# Mutating a nanobody against a Parafrankia DUF4333 protein

The target is a DUF4333 domain-containing protein from Parafrankia, possibly a single domain of it.

Target sequence: MASVSACSGSVSIGGPDAVAEPELEQRVATALAEQMNQPVPNIDCPGNLAAEVDASIQCVLSVTGDTTRYPVDVRVTSVNGDDDVRFSAQVGTTPLPTDG

Starting nanobody, numbered sequentially along the chain: QVQLVESGGGLVQAGGSLRLSCAASGSISSFSSMGWYRQAPGKQRELVAVILRSGTTIYADSVEGRSTISSDNAKNTVYLQLSSLKPEDTAVYYCNADRILNRGTLEIRSYWGQGTQVTVSS

Predicted starting complex, target first:
């Protein structure tokens, strides 16, 4: 069915296709700090997070001066309109293997 | 229904200063954080500054020492003072607020303003 608007930008309706990696890292870090009443941790994510429901990524939590690293599972829970991406973050209880 | 309205943008000479304001339609104490991001043409949106409910502030390296974020709970407003402005600070500045919806699973909802243009001329 042809679009009456003939708009080539229709594929981007509702905002960006992904949350940029640096923005994702900062927002997860601040949310965890606020939830836990702790200093802001370092969050290192492997890439952007697609702005699609159930898109997921595993980031790494660490604290300056501590070599222990924890997984953080981030999942998009809803996408509504421009920049209205909700996500959940769950810190694992088992630390990641230590690099040798 | 939360609304965030930015103001204070505009054209400024390099070396100048600007204060951005973000007024919220409700109490800002209900957010886990409020802050400012910016996006220049062709670049990813990047952090400028954020203030947590605890009062903790975080600044991007690019503006550290030249910016101050603060809040006024009575006015439901967050401010960003920028000084020693450079042409590379030219961008649309967006107000952001995060709310924790579920502390058990740490579900976060973000709110964004429409943005305010800051243009720094050399």
């Amino acid at each position: 069915m042809a679009s009456v608007s003939a708009c080539s930008g229709s594929v981007s309706i509702g905002g960006p296709d992904a949350v940029a990696e640096p923005e994702l890292e900062q927002r997860v870090a601040t949310a965890l700090a606020e939830q836990m009443n702790q200093p802001v941790p370092n969050i290192d994510c492997p890439g952007n997070l697609a702005a699609e429901v159930d898109a997921s990524i595993q980031c790494v939590l660490s604290v300056t001066g501590d070599t222990t690293r924890y997984p953080v599972d981030v999942r998009v829970t809803s996408v509504n309109g421009d920049d209205d991406v909700r996500f959940s973050a769950q810190v694992g209880t088992t630390p990641l293997p230590t690099d040798g | 229904q939360v609304q965030l309205v930015e103001s204070g943008g505009g054209l400024v000479q390099a070396g100048g200063s600007l204060r951005l304001s973000c007024a919220a339609s409700g109490s800002i104490s209900s957010f886990s954080s409020m802050g400012w991001y910016r996006q220049a043409p062709g670049k990813q949106r990047e952090l400028v500054a954020v203030i947590l409910r605890s009062g903790t502030t975080i600044y991007a390296d690019s503006v550290e020492g030249r910016s101050t974020i603060s809040s006024d709970n009575a006015k439901n407003t967050v401010y960003l003072q920028l000084s020693s402005l450079k042409p590379e600070d030219t961008a649309v500045y967006y107000c952001n607020a995060d709310r924790i919806l579920n502390r058990g699973t740490l579900e976060i909802r973000s709110y964004w303003g429409q943005g305010t243009q800051v243009t720094v001329s050399s």

Every structure and binding outcome here is computed rather than measured.

1. The first step is E107→L. In the binder's CDR3, E107 lies against target strand residue T77 and hydrogen-bonds to it. The mutation is expected to weaken the complex, so the starting design remains the parent sequence. No reliable bound structure emerges, leaving it unclear whether the lost hydrogen bond or a poor fit of leucine is responsible.

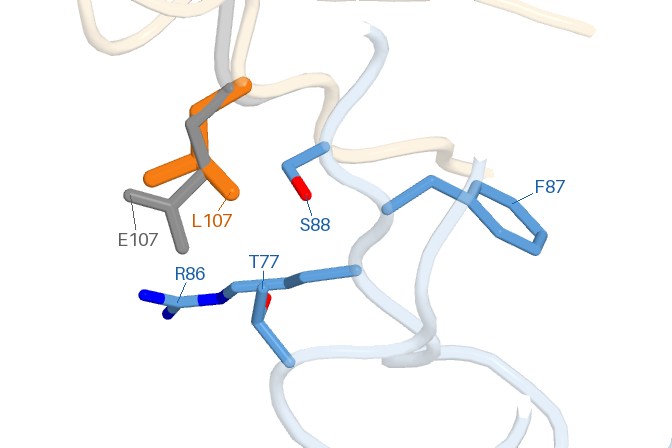
E107→L beside target T77, R86, F87 and S88, with the old side chain gray, the new one orange and target residues blue. The close-ups each come from a single predicted structure, whose polar contacts are dashed; the text counts only contacts that most of the models share.

2. I100→W enlarges a CDR3 residue that rests on Q35 of the target helix. Predicted affinity goes down, and the mutation is dropped. The model cannot place this variant with confidence; perhaps the indole ring is too bulky to lie against the helix.

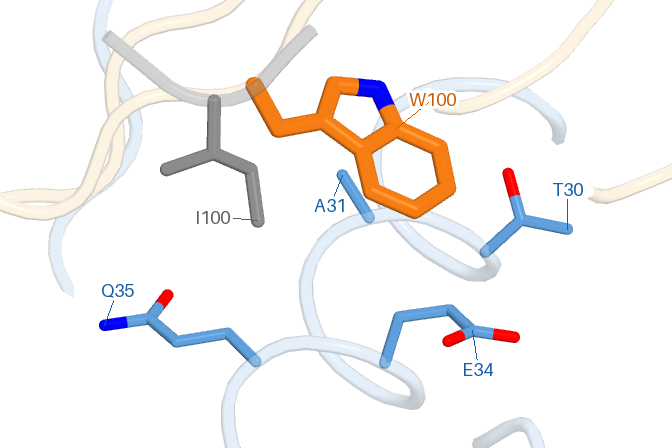
I100→W with target T30, A31, E34 and Q35.

3. R103→P replaces a CDR3 arginine that lies against target Q35 and hydrogen-bonds with it through both side chain and backbone. The change is predicted to be roughly affinity-neutral and is not kept. Proline only grazes Q35, but binder I100 gains contact with target A31. The arginine's bonds seem dispensable in this parent sequence.

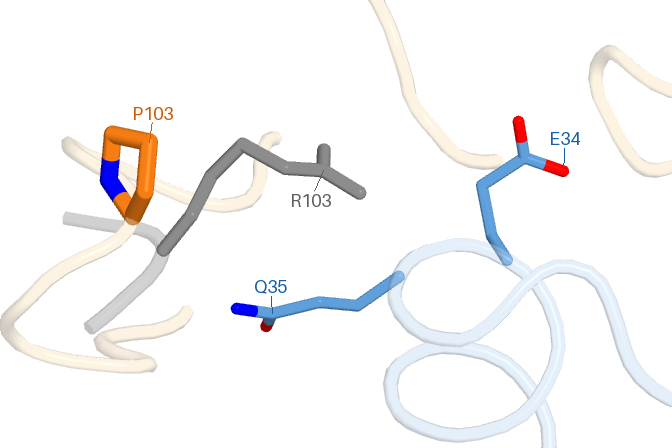
R103→P with target E34 and Q35.

4. This step combines S32→E/D98→S/L106→I. S32, in CDR1, touches target E34, and D98, in CDR3, just reaches target R27. L106, also in CDR3, nestles among target A31, L32, Q35 and A89 and pairs its backbone with A89. Relative to the parent sequence, the variant is predicted to bind worse and is discarded. No dependable complex is modelled. Charge repulsion from E34, loss of an acid near R27 and altered branching at 106 are all plausible causes.

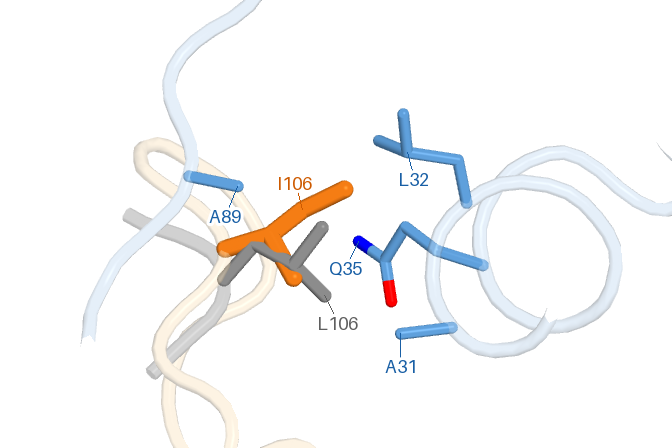
L106→I with target A31, L32, Q35 and A89.

5. R103→S puts a small polar residue in place of the arginine bonded to target Q35. For this binder, the mutation is modelled as about binding-neutral, and the parent sequence stays. Serine makes only marginal contact with Q35, again suggesting that these bonds add little to the starting design.

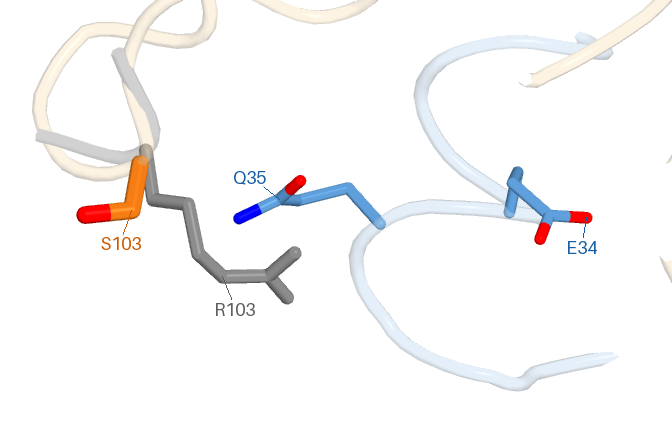
R103→S with target E34 and Q35.

6. Next comes S33→D/R103→S/E107→D. S33, in CDR1, brushes target T30, while R103 and E107 bond to target Q35 and T77, respectively. The set is expected to weaken the complex and is dropped. Its placement on the target is uncertain. Since R103→S alone is tolerated, suspicion falls on one or both aspartates, or on the combination.

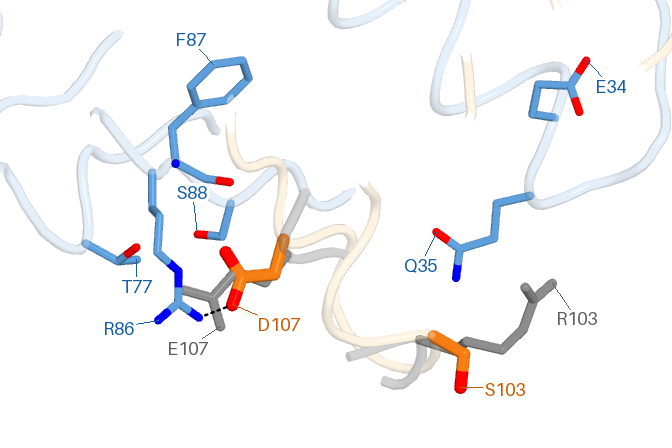
E107→D and R103→S with target E34, Q35, T77, R86, F87 and S88.

7. I58→E puts a charge in CDR2, where isoleucine touches target Q26 and loop residue V40. Predicted affinity stays about the same, and I58 is retained. Glutamate keeps only the V40 contact; elsewhere, binder R109 settles against target D84 and binder W112 leaves target D83. Position 58 probably lies at a tolerant edge of the interface.

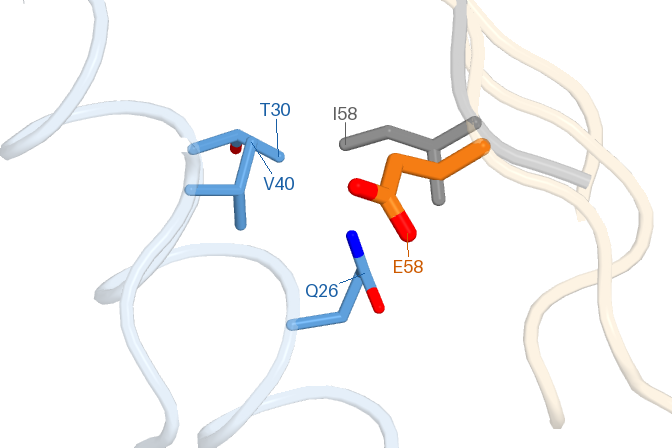
I58→E with target Q26, T30 and V40.

8. D98→W/T105→N/L106→F alters three CDR3 residues. D98 lightly touches target R27, T105 skims target S88, A89 and Q90, and L106 sits between the target's helix and strand. The set is predicted to be affinity-reducing and is not carried forward. No trustworthy complex results. Two new aromatic rings may crowd the interface, but no single mutation can be blamed.

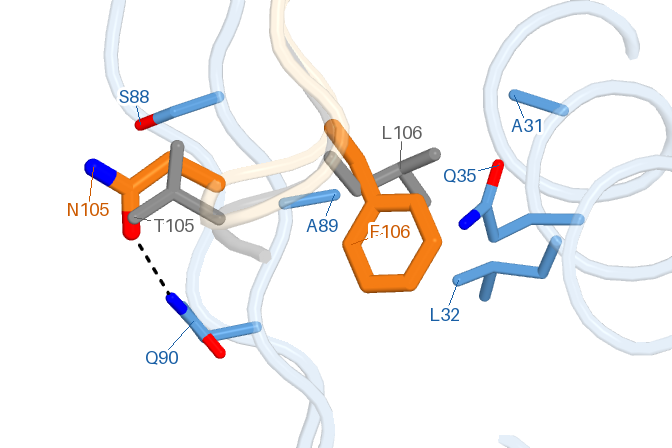
L106→F and T105→N with target A31, L32, Q35, S88, A89 and Q90.

9. R53→T shortens a CDR2 residue that has only glancing contact with target E34. The variant is predicted to bind about as well as the parent sequence, which is retained. Threonine forms a hydrogen bond to E34, possibly just making up for the loss of a positive charge near that acid.

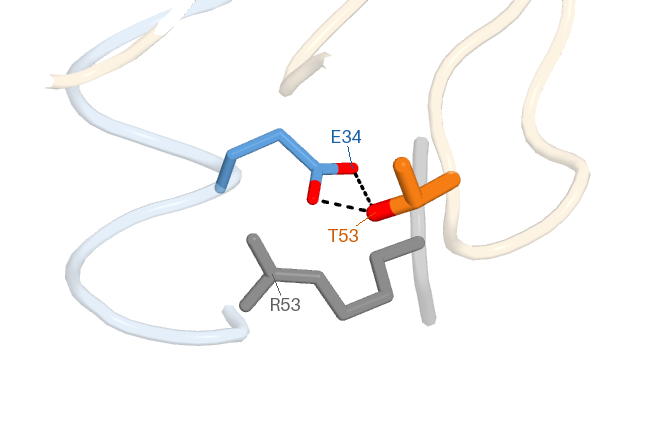
R53→T with target E34.

10. I108→F changes a CDR3 residue that contacts A31 on the target helix and F87 on its strand, pairing backbone to backbone with F87. The mutation is predicted to help binding, and the variant becomes the parent sequence. Phenylalanine keeps those contacts and also reaches target V28, probably filling the hydrophobic space between helix and strand more completely. Binder I100 now touches target E34, and binder R109 lies against target D84 and hydrogen-bonds to the backbone of D83.

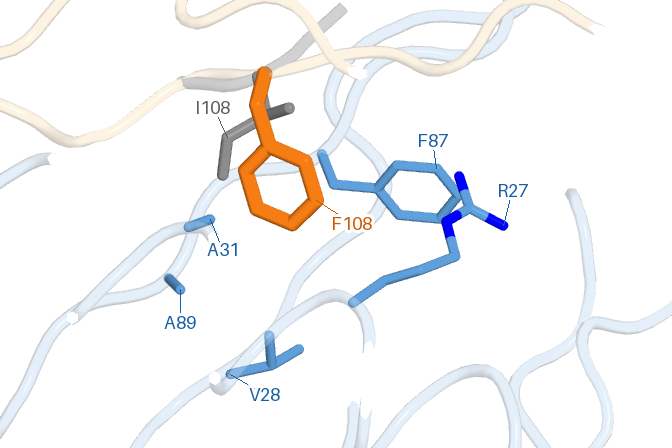
I108→F with target R27, V28, A31, F87 and A89.

11. R103→P is now tried alongside F108. In this parent sequence, R103 hydrogen-bonds to the backbone of target E34 as well as engaging Q35. The mutation is expected to weaken the complex and is dropped. Proline retains only a backbone hydrogen bond to Q35. With the arginine engaging more of the helix, there is apparently more to lose than in step 3.

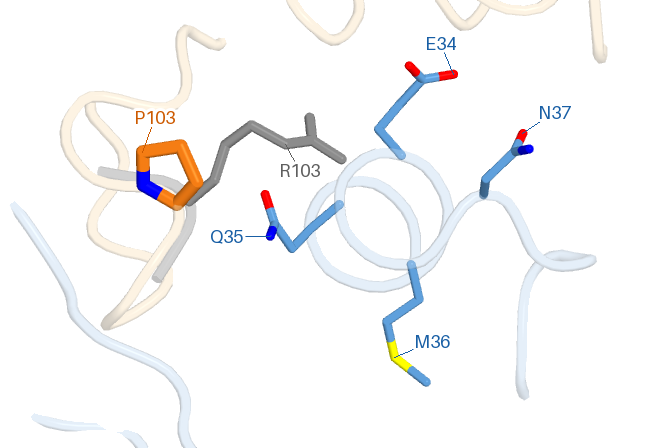
R103→P with target E34, Q35, M36 and N37.

12. E107→P replaces the glutamate that hydrogen-bonds to target T77. Predicted affinity falls sharply, so E107 stays. The model finds no convincing bound arrangement. Binder residues 106 and 108 both pair with the target strand, and a proline between them probably distorts the extended backbone that this pairing needs.

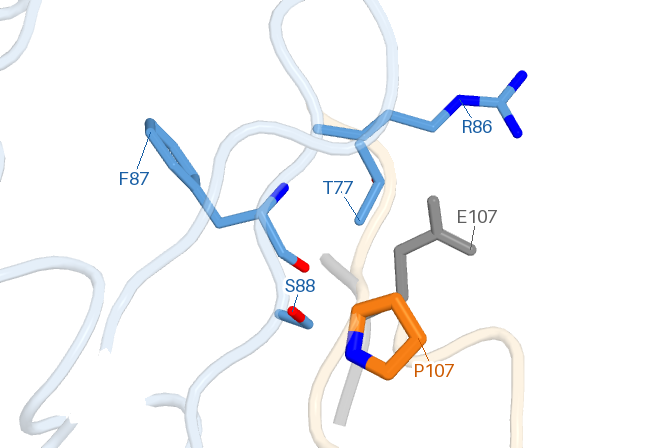
E107→P with target T77, R86, F87 and S88.

13. R103→Q offers a neutral amide in place of the arginine bonded to target E34 and Q35. The mutation is predicted to be affinity-reducing and is discarded. Glutamine scarcely reaches Q35, and binder R109 loses its hydrogen bond to target D83. With F108 present, arginine's length and charge seem to suit the free backbone carbonyls at the end of the helix.

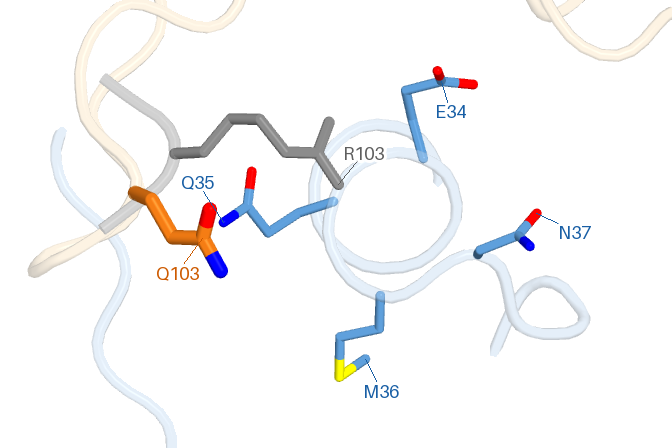
R103→Q with target E34, Q35, M36 and N37.

14. S33→E lengthens and charges the CDR1 residue that brushes target T30. Relative to the parent sequence, the variant is predicted to bind far worse and is rejected. Its bound structure is unreliable. The site may lack room for an acid, or water to solvate it, which would also fit the S33→D variant of step 6.

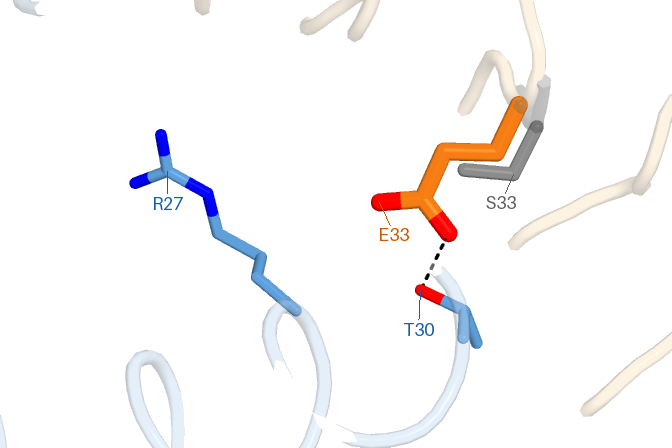
S33→E with target R27 and T30.

15. S33→A removes the hydroxyl from the same serine near target T30. The mutation is modelled as helping binding and joins the parent sequence. Alanine's own contact with T30 remains slight, but binder N96 gains a hydrogen bond to target R27, W112 meets R27, and I100 meets target A31. The effect looks indirect: a small nonpolar residue may let the binder settle better against the helix.

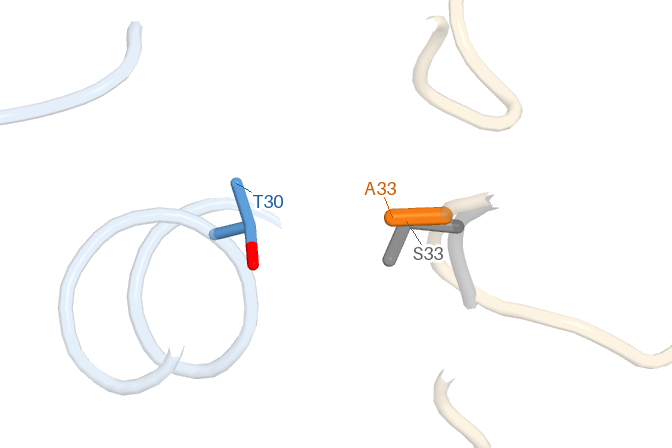
S33→A with target T30.

16. S32→H enlarges the neighboring CDR1 residue, which touches target E34. It is expected to strengthen the complex and is carried forward. Histidine spans target T30, A31 and E34, while binder I100 gives up its contact with A31. The ring probably helps by covering more of the helix without bringing a negative charge to E34.

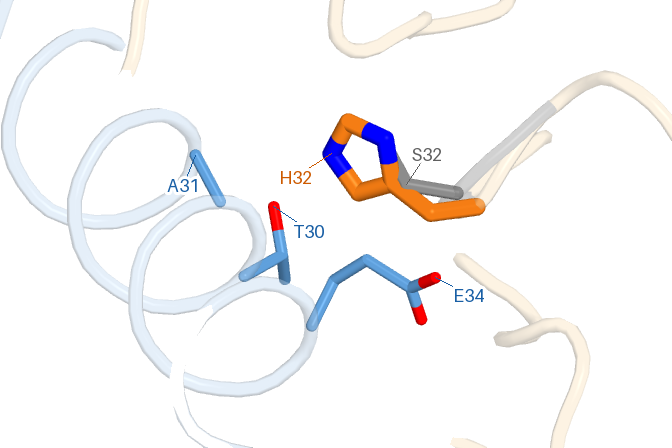
S32→H with target T30, A31 and E34.

17. This step is V50→N/D98→E/E107→V. V50, in CDR2, grazes target Q26, D98 by now forms a salt bridge with target R27, and E107 bonds to target T77. Predicted affinity goes up, and all three mutations are kept. N50 hydrogen-bonds to Q26, and E98 keeps the salt bridge while also lying along R27, which loses its contacts with binder N96 and W112. V107 only skims target T77, F87 and S88, so the T77 bond appears dispensable here. Valine's preference for strands may suit this position better than leucine or proline, but credit cannot be divided among the three mutations.

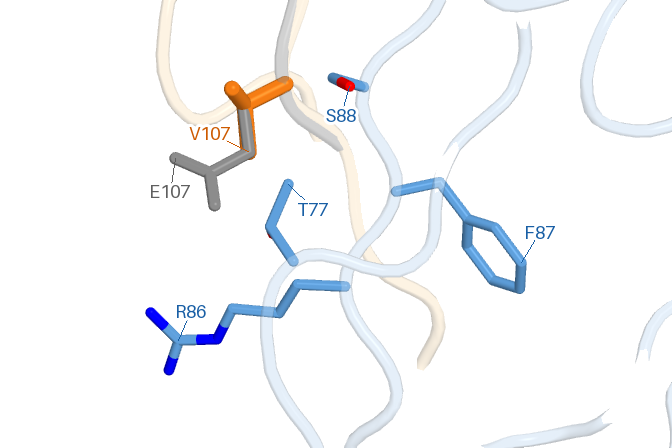
E107→V with target T77, R86, F87 and S88.

The best design overall carries S32→H/S33→A/V50→N/D98→E/E107→V/I108→F. It is predicted to bind far better than the start, with a confidently modelled interface.

Final sequence: QVQLVESGGGLVQAGGSLRLSCAASGSISSFHAMGWYRQAPGKQRELVANILRSGTTIYADSVEGRSTISSDNAKNTVYLQLSSLKPEDTAVYYCNAERILNRGTLVFRSYWGQGTQVTVSS

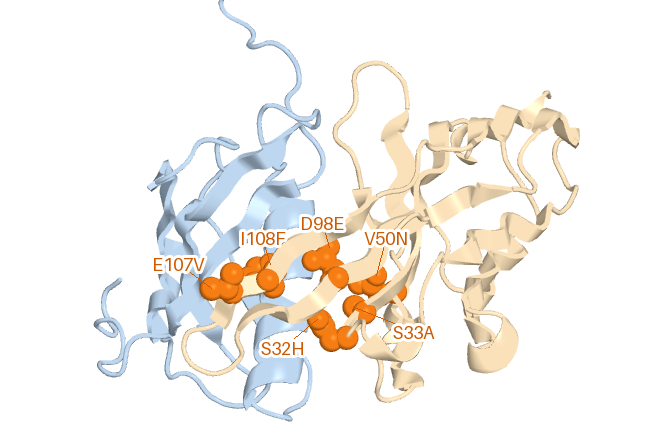
The final complex, with the target pale blue, the binder pale orange and the side chains that differ from the start as orange spheres.

The predictions favor a CDR3 that pairs its backbone with target F87 and A89 while filling the space between that strand and the helix. Phenylalanine suits binder position 108, against target V28, A31 and F87. Leucine remains at 106, against target A31, L32 and Q35, though its replacements are tested only in combination.

Along the helix, the predictions favor histidine at binder position 32, alanine at 33 and, once F108 is present, arginine at 103. N50 and E98 offer polar partners to target Q26 and R27, and are supported only as a set with V107. Binder R45, R53 and R109 form modelled salt bridges with target E23, E34 and D84, respectively, although positions 53 and 58 tolerate the substitutions tried in the starting design.

The predictions argue against an acid at binder position 33, tryptophan at 100, and proline or leucine at 107. They also caution that a mutation tolerated in one parent sequence, such as R103→P, can become costly once the surrounding interface changes.